A phenylalanine on a strand of the target sits amid the binding site, which also takes in a helix bearing two glutamates, a loop bearing another, and an arginine on a further strand. The target is a DUF7147 domain-containing protein from Bacillales, and the binder is a nanobody. All structures and binding outcomes here come from computational prediction, and none has been measured.

The target sequence: MIQRFIELGQGYGDLFELCELMKTNHNRIHHTFVFVSEKDGNKVASVAVALKPVGESKFMPIYICREGIPYNPEKQSKRFEIFENAVKERDQLLITLEVKHSSIYVDPTLYYQYLIGVLRLYHYIPYLH

The starting nanobody: DVQLVESGGGLVQAGGSLGLSCAASGTIRRILKYGWYRQAPGKQREMVATSDIFDDTEYADSAKGRFTISRDNAKNTVYLQMNSLKPEDTAVYYCNYIILLRSLKLEEYWGQGTQVTVSS

This is the structural model for those sequences.
């Protein structure tokens, strides 16, 4: 079992691609996530879709748009609503987690190792044996 | 759609070497994971070597130190270099891909197999 974050980007086009990935792979969605982080007093969201393991190797991709969406639970952005509606249309559970901001880490590889650790700790994705 | 073309199999004496290749073509957006599997007569198919987009590579114990998986992203081609071949390496070898298609569907593809025969 191998889990890997696949980063798409921070723009509207990347968000639309993530939503299209969800649509195209609707029978294979494992979980959907919002990762809320904070930098300089400003909350931002990453949105992610984990697919069920695929193939003989049991490869599990987690597609992510990292930290490109303003996060305000009292009045969510249009970008957040686009993702939230796509999740709702597919009857998926949207899991919201507070996490550290990627700027704390030297490079994205370390940040994604941290996120995988968080998801495994709370049993949202399977452990390695 | 994706098509896989395997090549490089054949007959070789024990202690010899072979290089296998597997070229993928079609509506590929991104190859996420790839590998080689083998099946000897009367046995279950087993993993030989796998790797992924991040170069996290795994070898079966029987292949460690003798076999090397590699890739050429420009050609969408995966290779298996097999050295110090033994008769027990005799099998049909299959390449395997996990591919994100241009349609954004995520699918697994298998090659048709190439025979490797190692004589004593």
């Amino acid at each position: 079992m191998i889990q890997r974050f696949i980063e798409l980007g921070q723009g509207y086009g990347d968000l639309f691609e993530l939503c299209e990935l969800m649509k195209t792979n609707h029978n294979r969605i494992h979980h959907t996530f919002v990762f809320v982080s904070e930098k300089d007093g400003n909350k931002v969201a990453s949105v992610a879709v984990a697919l069920k393991p695929v193939g003989e190797s049991k490869f599990m991709p987690i597609y992510i748009c990292r930290e490109g969406i303003p996060y305000n639970p009292e009045k969510q952005s249009k970008r957040f609503e686009i993702f939230e509606n796509a999740v709702k249309e597919r009857d998926q559970l949207l899991i919201t987690l507070e996490v550290k901001h990627s700027s704390i880490y030297v490079d994205p590889t370390l940040y994604y190792q941290y996120l995988i650790g968080v998801l495994r700790l709370y049993h949202y994705i399977p452990y390695l044996h | 759609d994706v098509q896989l073309v395997e090549s490089g199999g054949g007959l070789v004496q024990a202690g010899g070497s072979l290089g296998l290749s597997c070229a993928a073509s079609g509506t590929i957006r991104r190859i996420l994971k790839y590998g080689w599997y083998r099946q000897a007569p009367g046995k279950q198919r087993e993993m030989v070597a796998t790797s992924d987009i991040f170069d996290d590579t795994e070898y079966a114990d029987s292949a460690k130190g003798r076999f090397t998986i590699s890739r050429d992203n420009a050609k969408n081609t995966v290779y298996l270099q097999m050295n110090s071949l033994k008769p027990e390496d005799t099998a049909v070898y299959y390449c395997n891909y996990i591919i994100l298609l241009r349609s954004l569907k995520l699918e697994e593809y298998w090659g048709q197999g190439t025979q490797v025969t190692v004589s004593s």

Residues are numbered sequentially along each chain, without an antibody numbering scheme. At the start, the binder's CDR1 meets target I6, E17 and that phenylalanine, F59. CDR2 faces target R4, while CDR3 stretches from the helix to the loop around target E56. Each round makes a change to the parent sequence, meaning the best design so far.

The first round tries K105→L in CDR3, where the lysine rests against target T24. With this change, the binder is expected to bind about as tightly. Leucine leans on the same threonine, which suggests that the contact has no need of a positive charge. The parent sequence keeps K105.

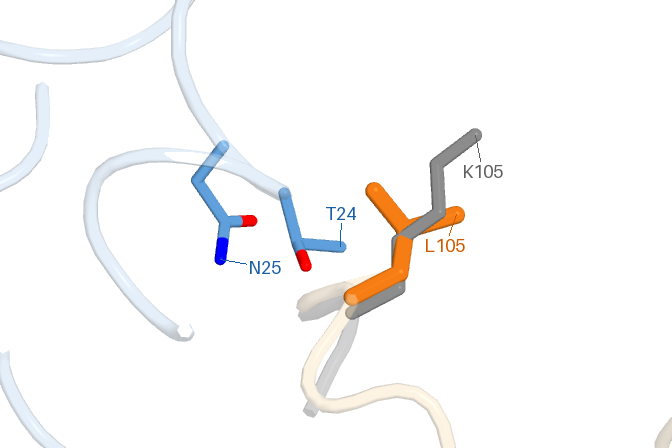
Binder K105→L beside target T24 and N25, with the old side chain in gray, the new one in orange and target residues in blue. Dashes in these pictures mark polar contacts in a single prediction; the text follows the consensus of the predictions, so the two can differ.

In CDR1, K33→A shortens a lysine that lies against target S57 and F59. Introduce it and the prediction is no real shift in binding. Alanine gives up S57 but still touches F59, so the outer part of the lysine seems to add little. The change is not carried forward.

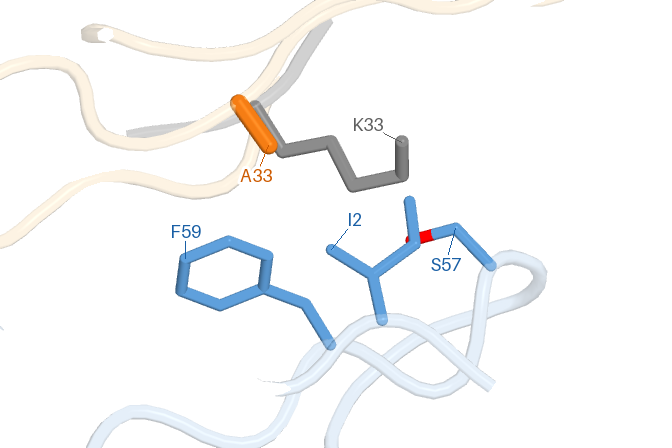
Binder K33→A with target I2, S57 and F59.

Binder E108, in CDR3, sits against target G55 and hydrogen-bonds to the backbone of target E56. As for E108→A, the binder ends up with far worse predicted binding. The variant cannot be placed reliably on the target, so its contacts are unknown. Alanine has no side chain able to accept a hydrogen bond, and the likely cost is the hold on the target loop. E108 stays.

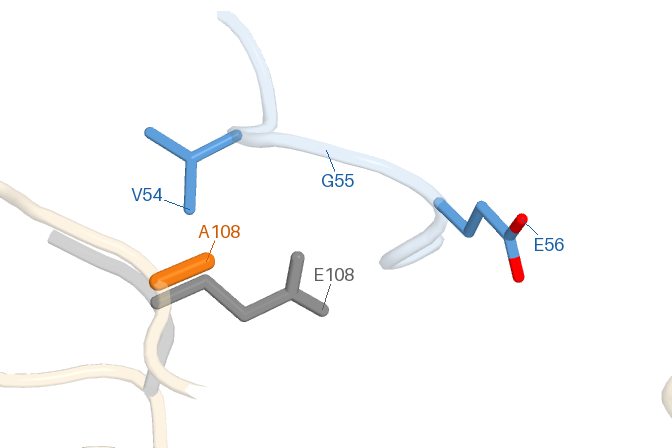
Binder E108→A with target V54, G55 and E56.

D52→E lengthens a CDR2 aspartate that forms a salt bridge with target R4. Carrying it, the binder is predicted to bind worse than the parent sequence, and its position on the target becomes uncertain. The charge is unchanged, so geometry is the probable cause: an extra methylene may put the carboxylate out of line with the arginine. D52 is retained.

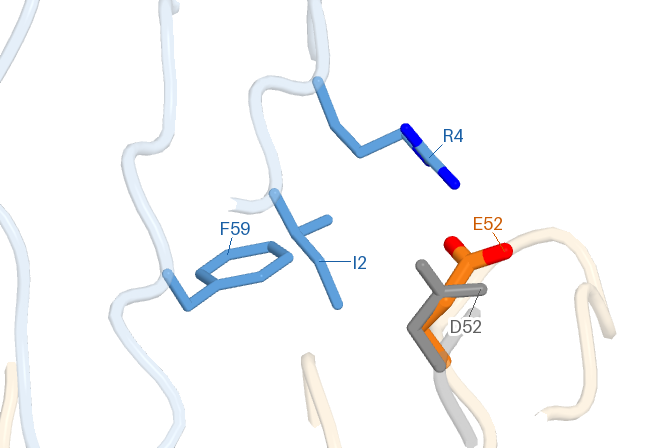
Binder D52→E with target I2, R4 and F59.

I98→S puts a small polar residue in CDR3 where isoleucine nestles against target V54 and F59. This variant probably binds much less strongly, according to the prediction. No trustworthy arrangement of the complex emerges, but serine would plausibly leave a gap beside those hydrophobic side chains. The parent sequence stands.

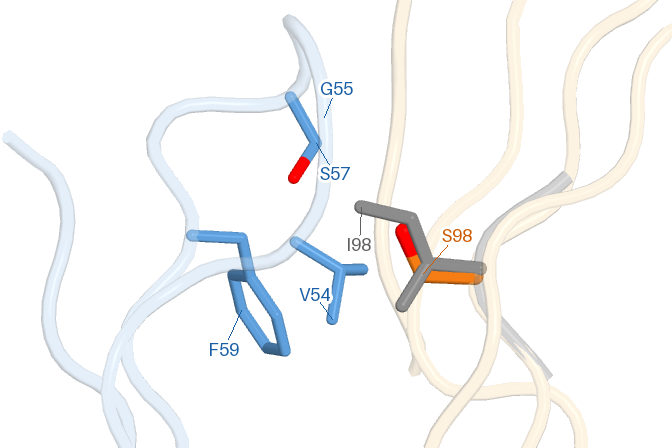
Binder I98→S with target V54, G55, S57 and F59.

I98→T revisits the same contact with target V54 and F59, using a residue that branches at the beta carbon as isoleucine does. With threonine, the binder is expected to bind less tightly. Its placement is again unclear, though the loss is milder than with serine. Threonine's methyl group may restore some of the missing nonpolar bulk. I98 remains.

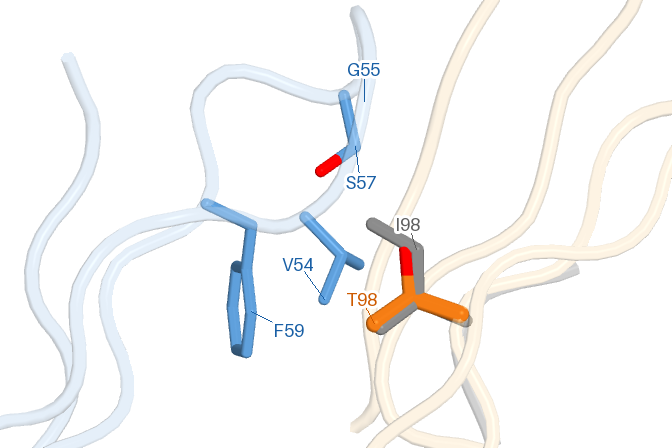
Binder I98→T with target V54, G55, S57 and F59.

L106→Y replaces a CDR3 leucine that tucks among target L51, V54 and P61 and makes a backbone hydrogen bond to target N25. Introduce tyrosine and what you get is a large decline in predicted binding, with no dependable contacts to inspect. A rigid ring tipped with a hydroxyl may fit poorly in this hydrophobic recess. The change is dropped.

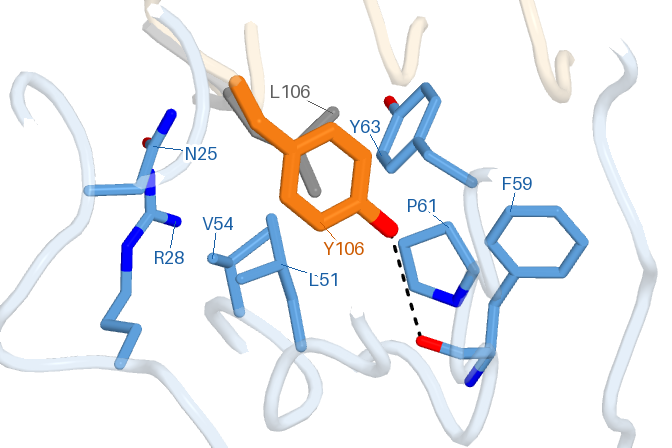
Binder L106→Y among target residues including N25, L51, V54 and P61.

K105→S returns to the binder lysine lying on target T24. As for this change, the binder ends up binding about as well as before in the prediction. Serine only grazes target T24 and N25. Since both leucine and serine can stand in for lysine, this side chain appears to contribute little. The parent sequence is unchanged.

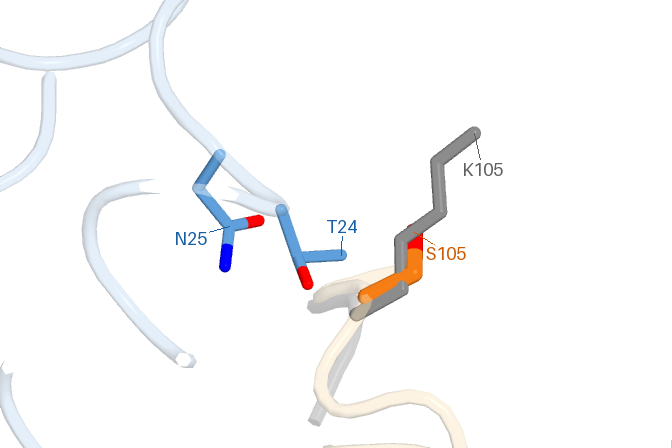
Binder K105→S with target T24 and N25.

L106→K offers a flexible, charged chain in place of the leucine that meets target L51, V54 and P61. Carrying lysine, the binder is predicted to bind far worse than the parent sequence. The modelling settles on no clear binding position. Burying a charge among nonpolar residues is costly, and nearby target R28 could add repulsion. L106 is kept.

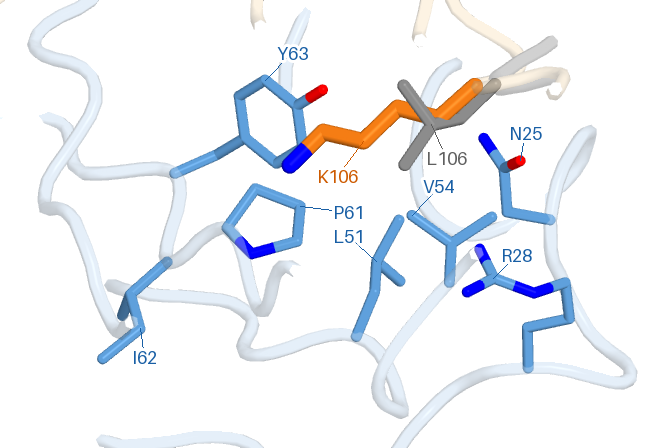
Binder L106→K, overlaid on the earlier design's pose, with target residues including N25, R28, L51, V54 and P61.

D55→G removes a CDR2 side chain that has no consistent contact with the target. The modelled variant probably binds about as strongly. Glycine makes no lasting contact either, so neither the lost charge nor the added flexibility seems to matter much. The parent sequence keeps D55.

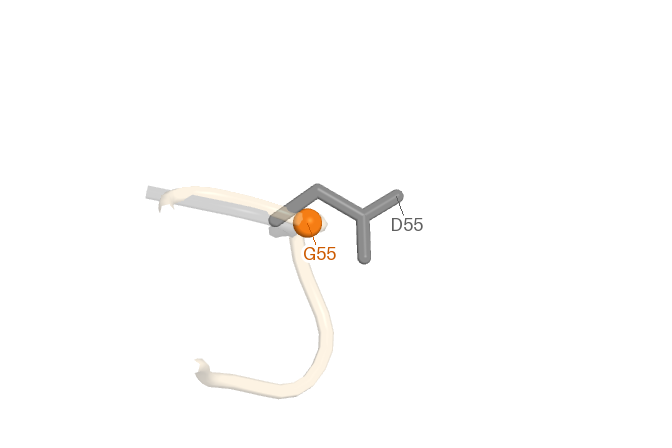
Binder D55→G, with no target residue near enough to be drawn.

L106→F keeps the position hydrophobic while exchanging the leucine against target L51, V54 and P61 for a ring. With phenylalanine, the binder is expected to bind far less tightly, and its contacts cannot be assigned with confidence. Tyrosine's hydroxyl is therefore unlikely to explain that earlier result alone. Taken together, the three replacements suggest that the recess selects for leucine's size and shape as well as its nonpolar character. L106 stays.

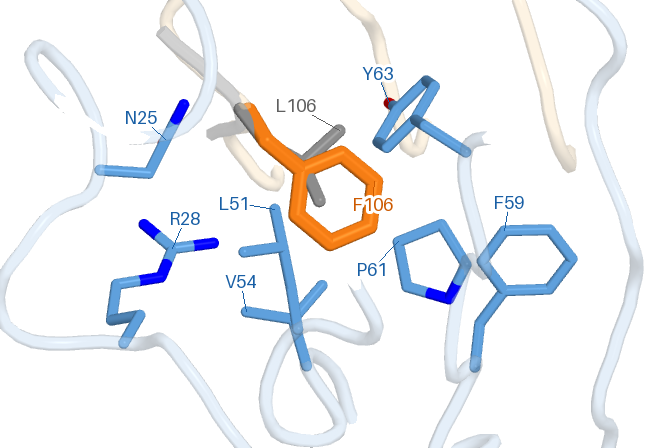
Binder L106→F among target residues including L51, V54, F59 and P61.

L104→I swaps a CDR3 leucine for its isomer. The leucine lies on target E20 and L21 in the helix and makes a backbone hydrogen bond to target N25. Introduce isoleucine and what you get is a steep decline in computed binding. No reliable complex is available to show why. Moving the branch next to the backbone may spoil the fit against the helix or strain the hydrogen bond. L104 is retained.

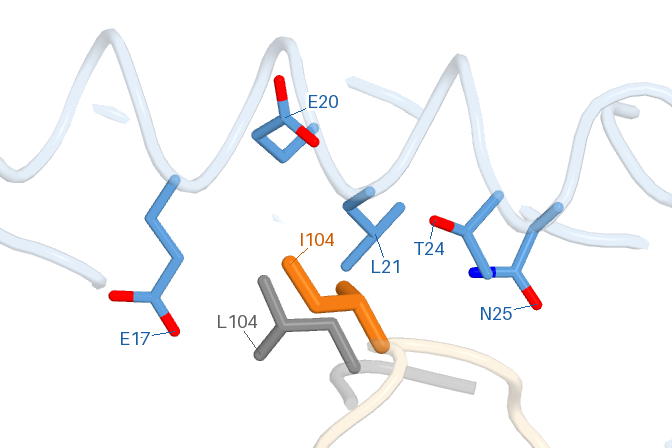
Binder L104→I with target E17, E20, L21, T24 and N25.

Binder R29, in CDR1, forms a salt bridge with target E17. As for R29→Y, the binder ends up with better predicted binding. Tyrosine both hydrogen-bonds to E17 and rests against it, and elsewhere binder L100 gains contact with target L21. An exposed salt bridge is often worth little because water competes for both charges, so a hydrogen bond backed by packing may be the better trade. Y29 enters the parent sequence.

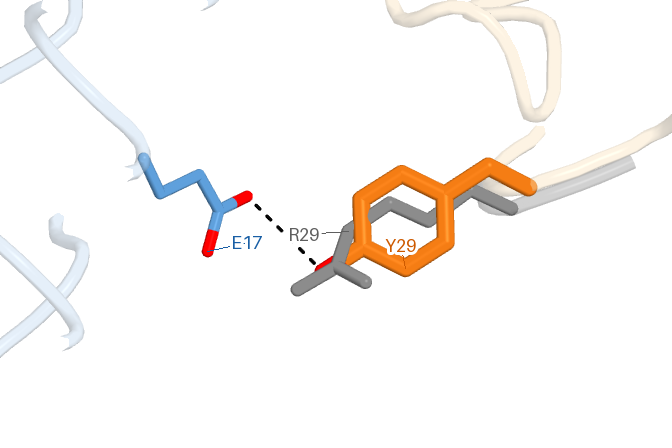
Binder R29→Y with target E17.

F54→G strips away a CDR2 ring that lies against target R4. Carrying glycine, the binder is predicted to bind better than the parent sequence. G54 scarcely reaches R4, and binder D56 loses both its packing and its salt bridge with that arginine, while binder L100 gains contact with target Y63. These contacts do not readily explain the gain, though less bulk or a freer backbone may let the nanobody settle differently. G54 joins Y29 in the parent sequence.

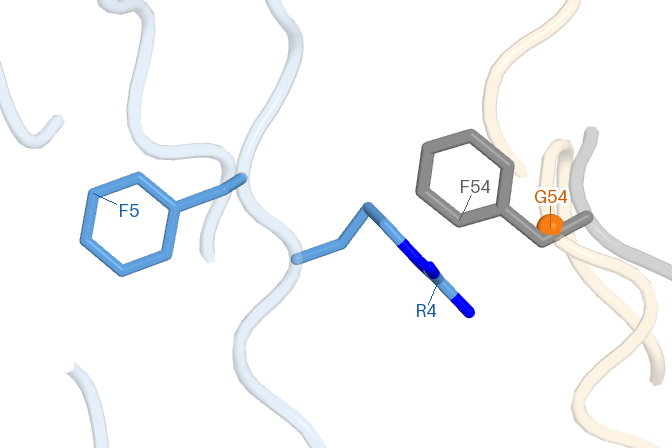
Binder F54→G with target R4 and F5.

K33→N puts a shorter, neutral residue where the binder's lysine touches target S57 and F59. This variant probably binds about as strongly, going by the prediction. Asparagine hydrogen-bonds to S57 and stays against F59, while binder L100 loses touch with target Y63. The two effects may cancel, or both may be small. The parent sequence keeps K33.

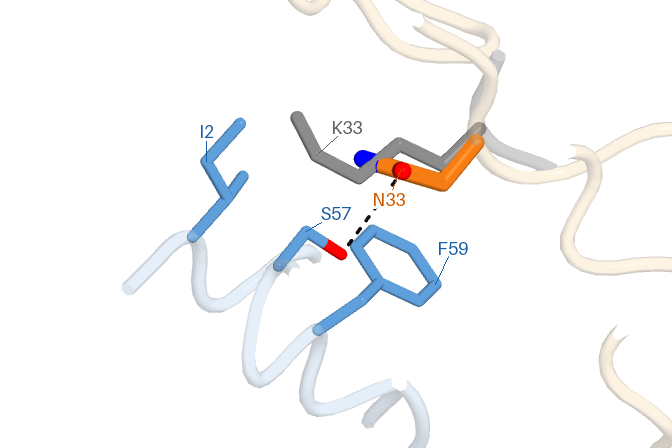
Binder K33→N with target I2, S57 and F59.

L100→H alters the CDR3 leucine that now sits against target L21 and Y63. With histidine, the binder is expected to bind more tightly. The ring preserves both contacts and adds a hydrogen bond to Y63. It likely suits this spot because it offers a flat surface for packing along with a nitrogen to pair with the tyrosine hydroxyl. H100 is carried forward.

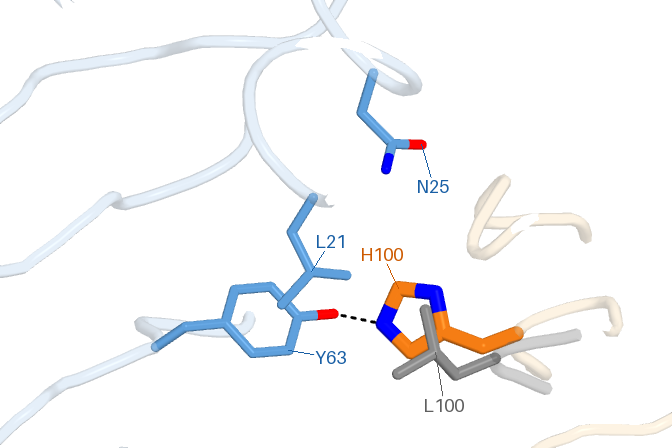
Binder L100→H with target L21, N25 and Y63.

The best design overall combines R29→Y, F54→G and L100→H. It is predicted to bind far better than the starting nanobody, although confidence in its modelled interface is only moderate.

Its sequence: DVQLVESGGGLVQAGGSLGLSCAASGTIYRILKYGWYRQAPGKQREMVATSDIGDDTEYADSAKGRFTISRDNAKNTVYLQMNSLKPEDTAVYYCNYIIHLRSLKLEEYWGQGTQVTVSS

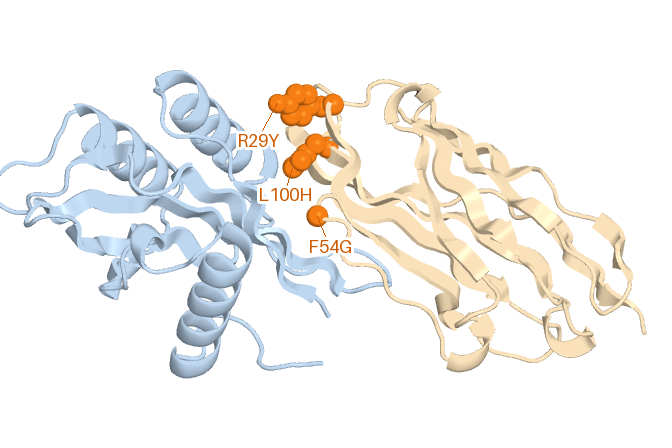
The whole final complex, with the target in pale blue, the binder in pale orange and the side chains that differ from the start as orange spheres.

In this complex, binder R30 forms a salt bridge with target E17, alongside the hydrogen bond from Y29. Binder I53 lies against target R4, and binder D56 regains its salt bridge to that arginine. Framework residues Y37, R45 and W110 still gather around target E56, though no round tests their contribution.

The predictions favor a binder anchored by closely fitting CDR3 side chains. That means isoleucine at 98 against target V54 and F59, leucine at 104 on the helix, leucine at 106 among target L51, V54 and P61, and glutamate at 108 to hydrogen-bond to the backbone of target E56. Around this core, they favor rings that can also hydrogen-bond, with tyrosine at binder 29 for target E17 and histidine at binder 100 for target Y63. Facing target R4, they prefer the short aspartate at binder 52, and glycine over phenylalanine at 54. Binder positions 33, 55 and 105 tolerate the replacements tried. What the predictions advise against is a small polar residue at 98, an aromatic ring or a positive charge at 106, and loss of the carboxylate at 108. They also warn against treating similar residues as interchangeable, since even glutamate at 52 or isoleucine at 104 is expected to weaken binding.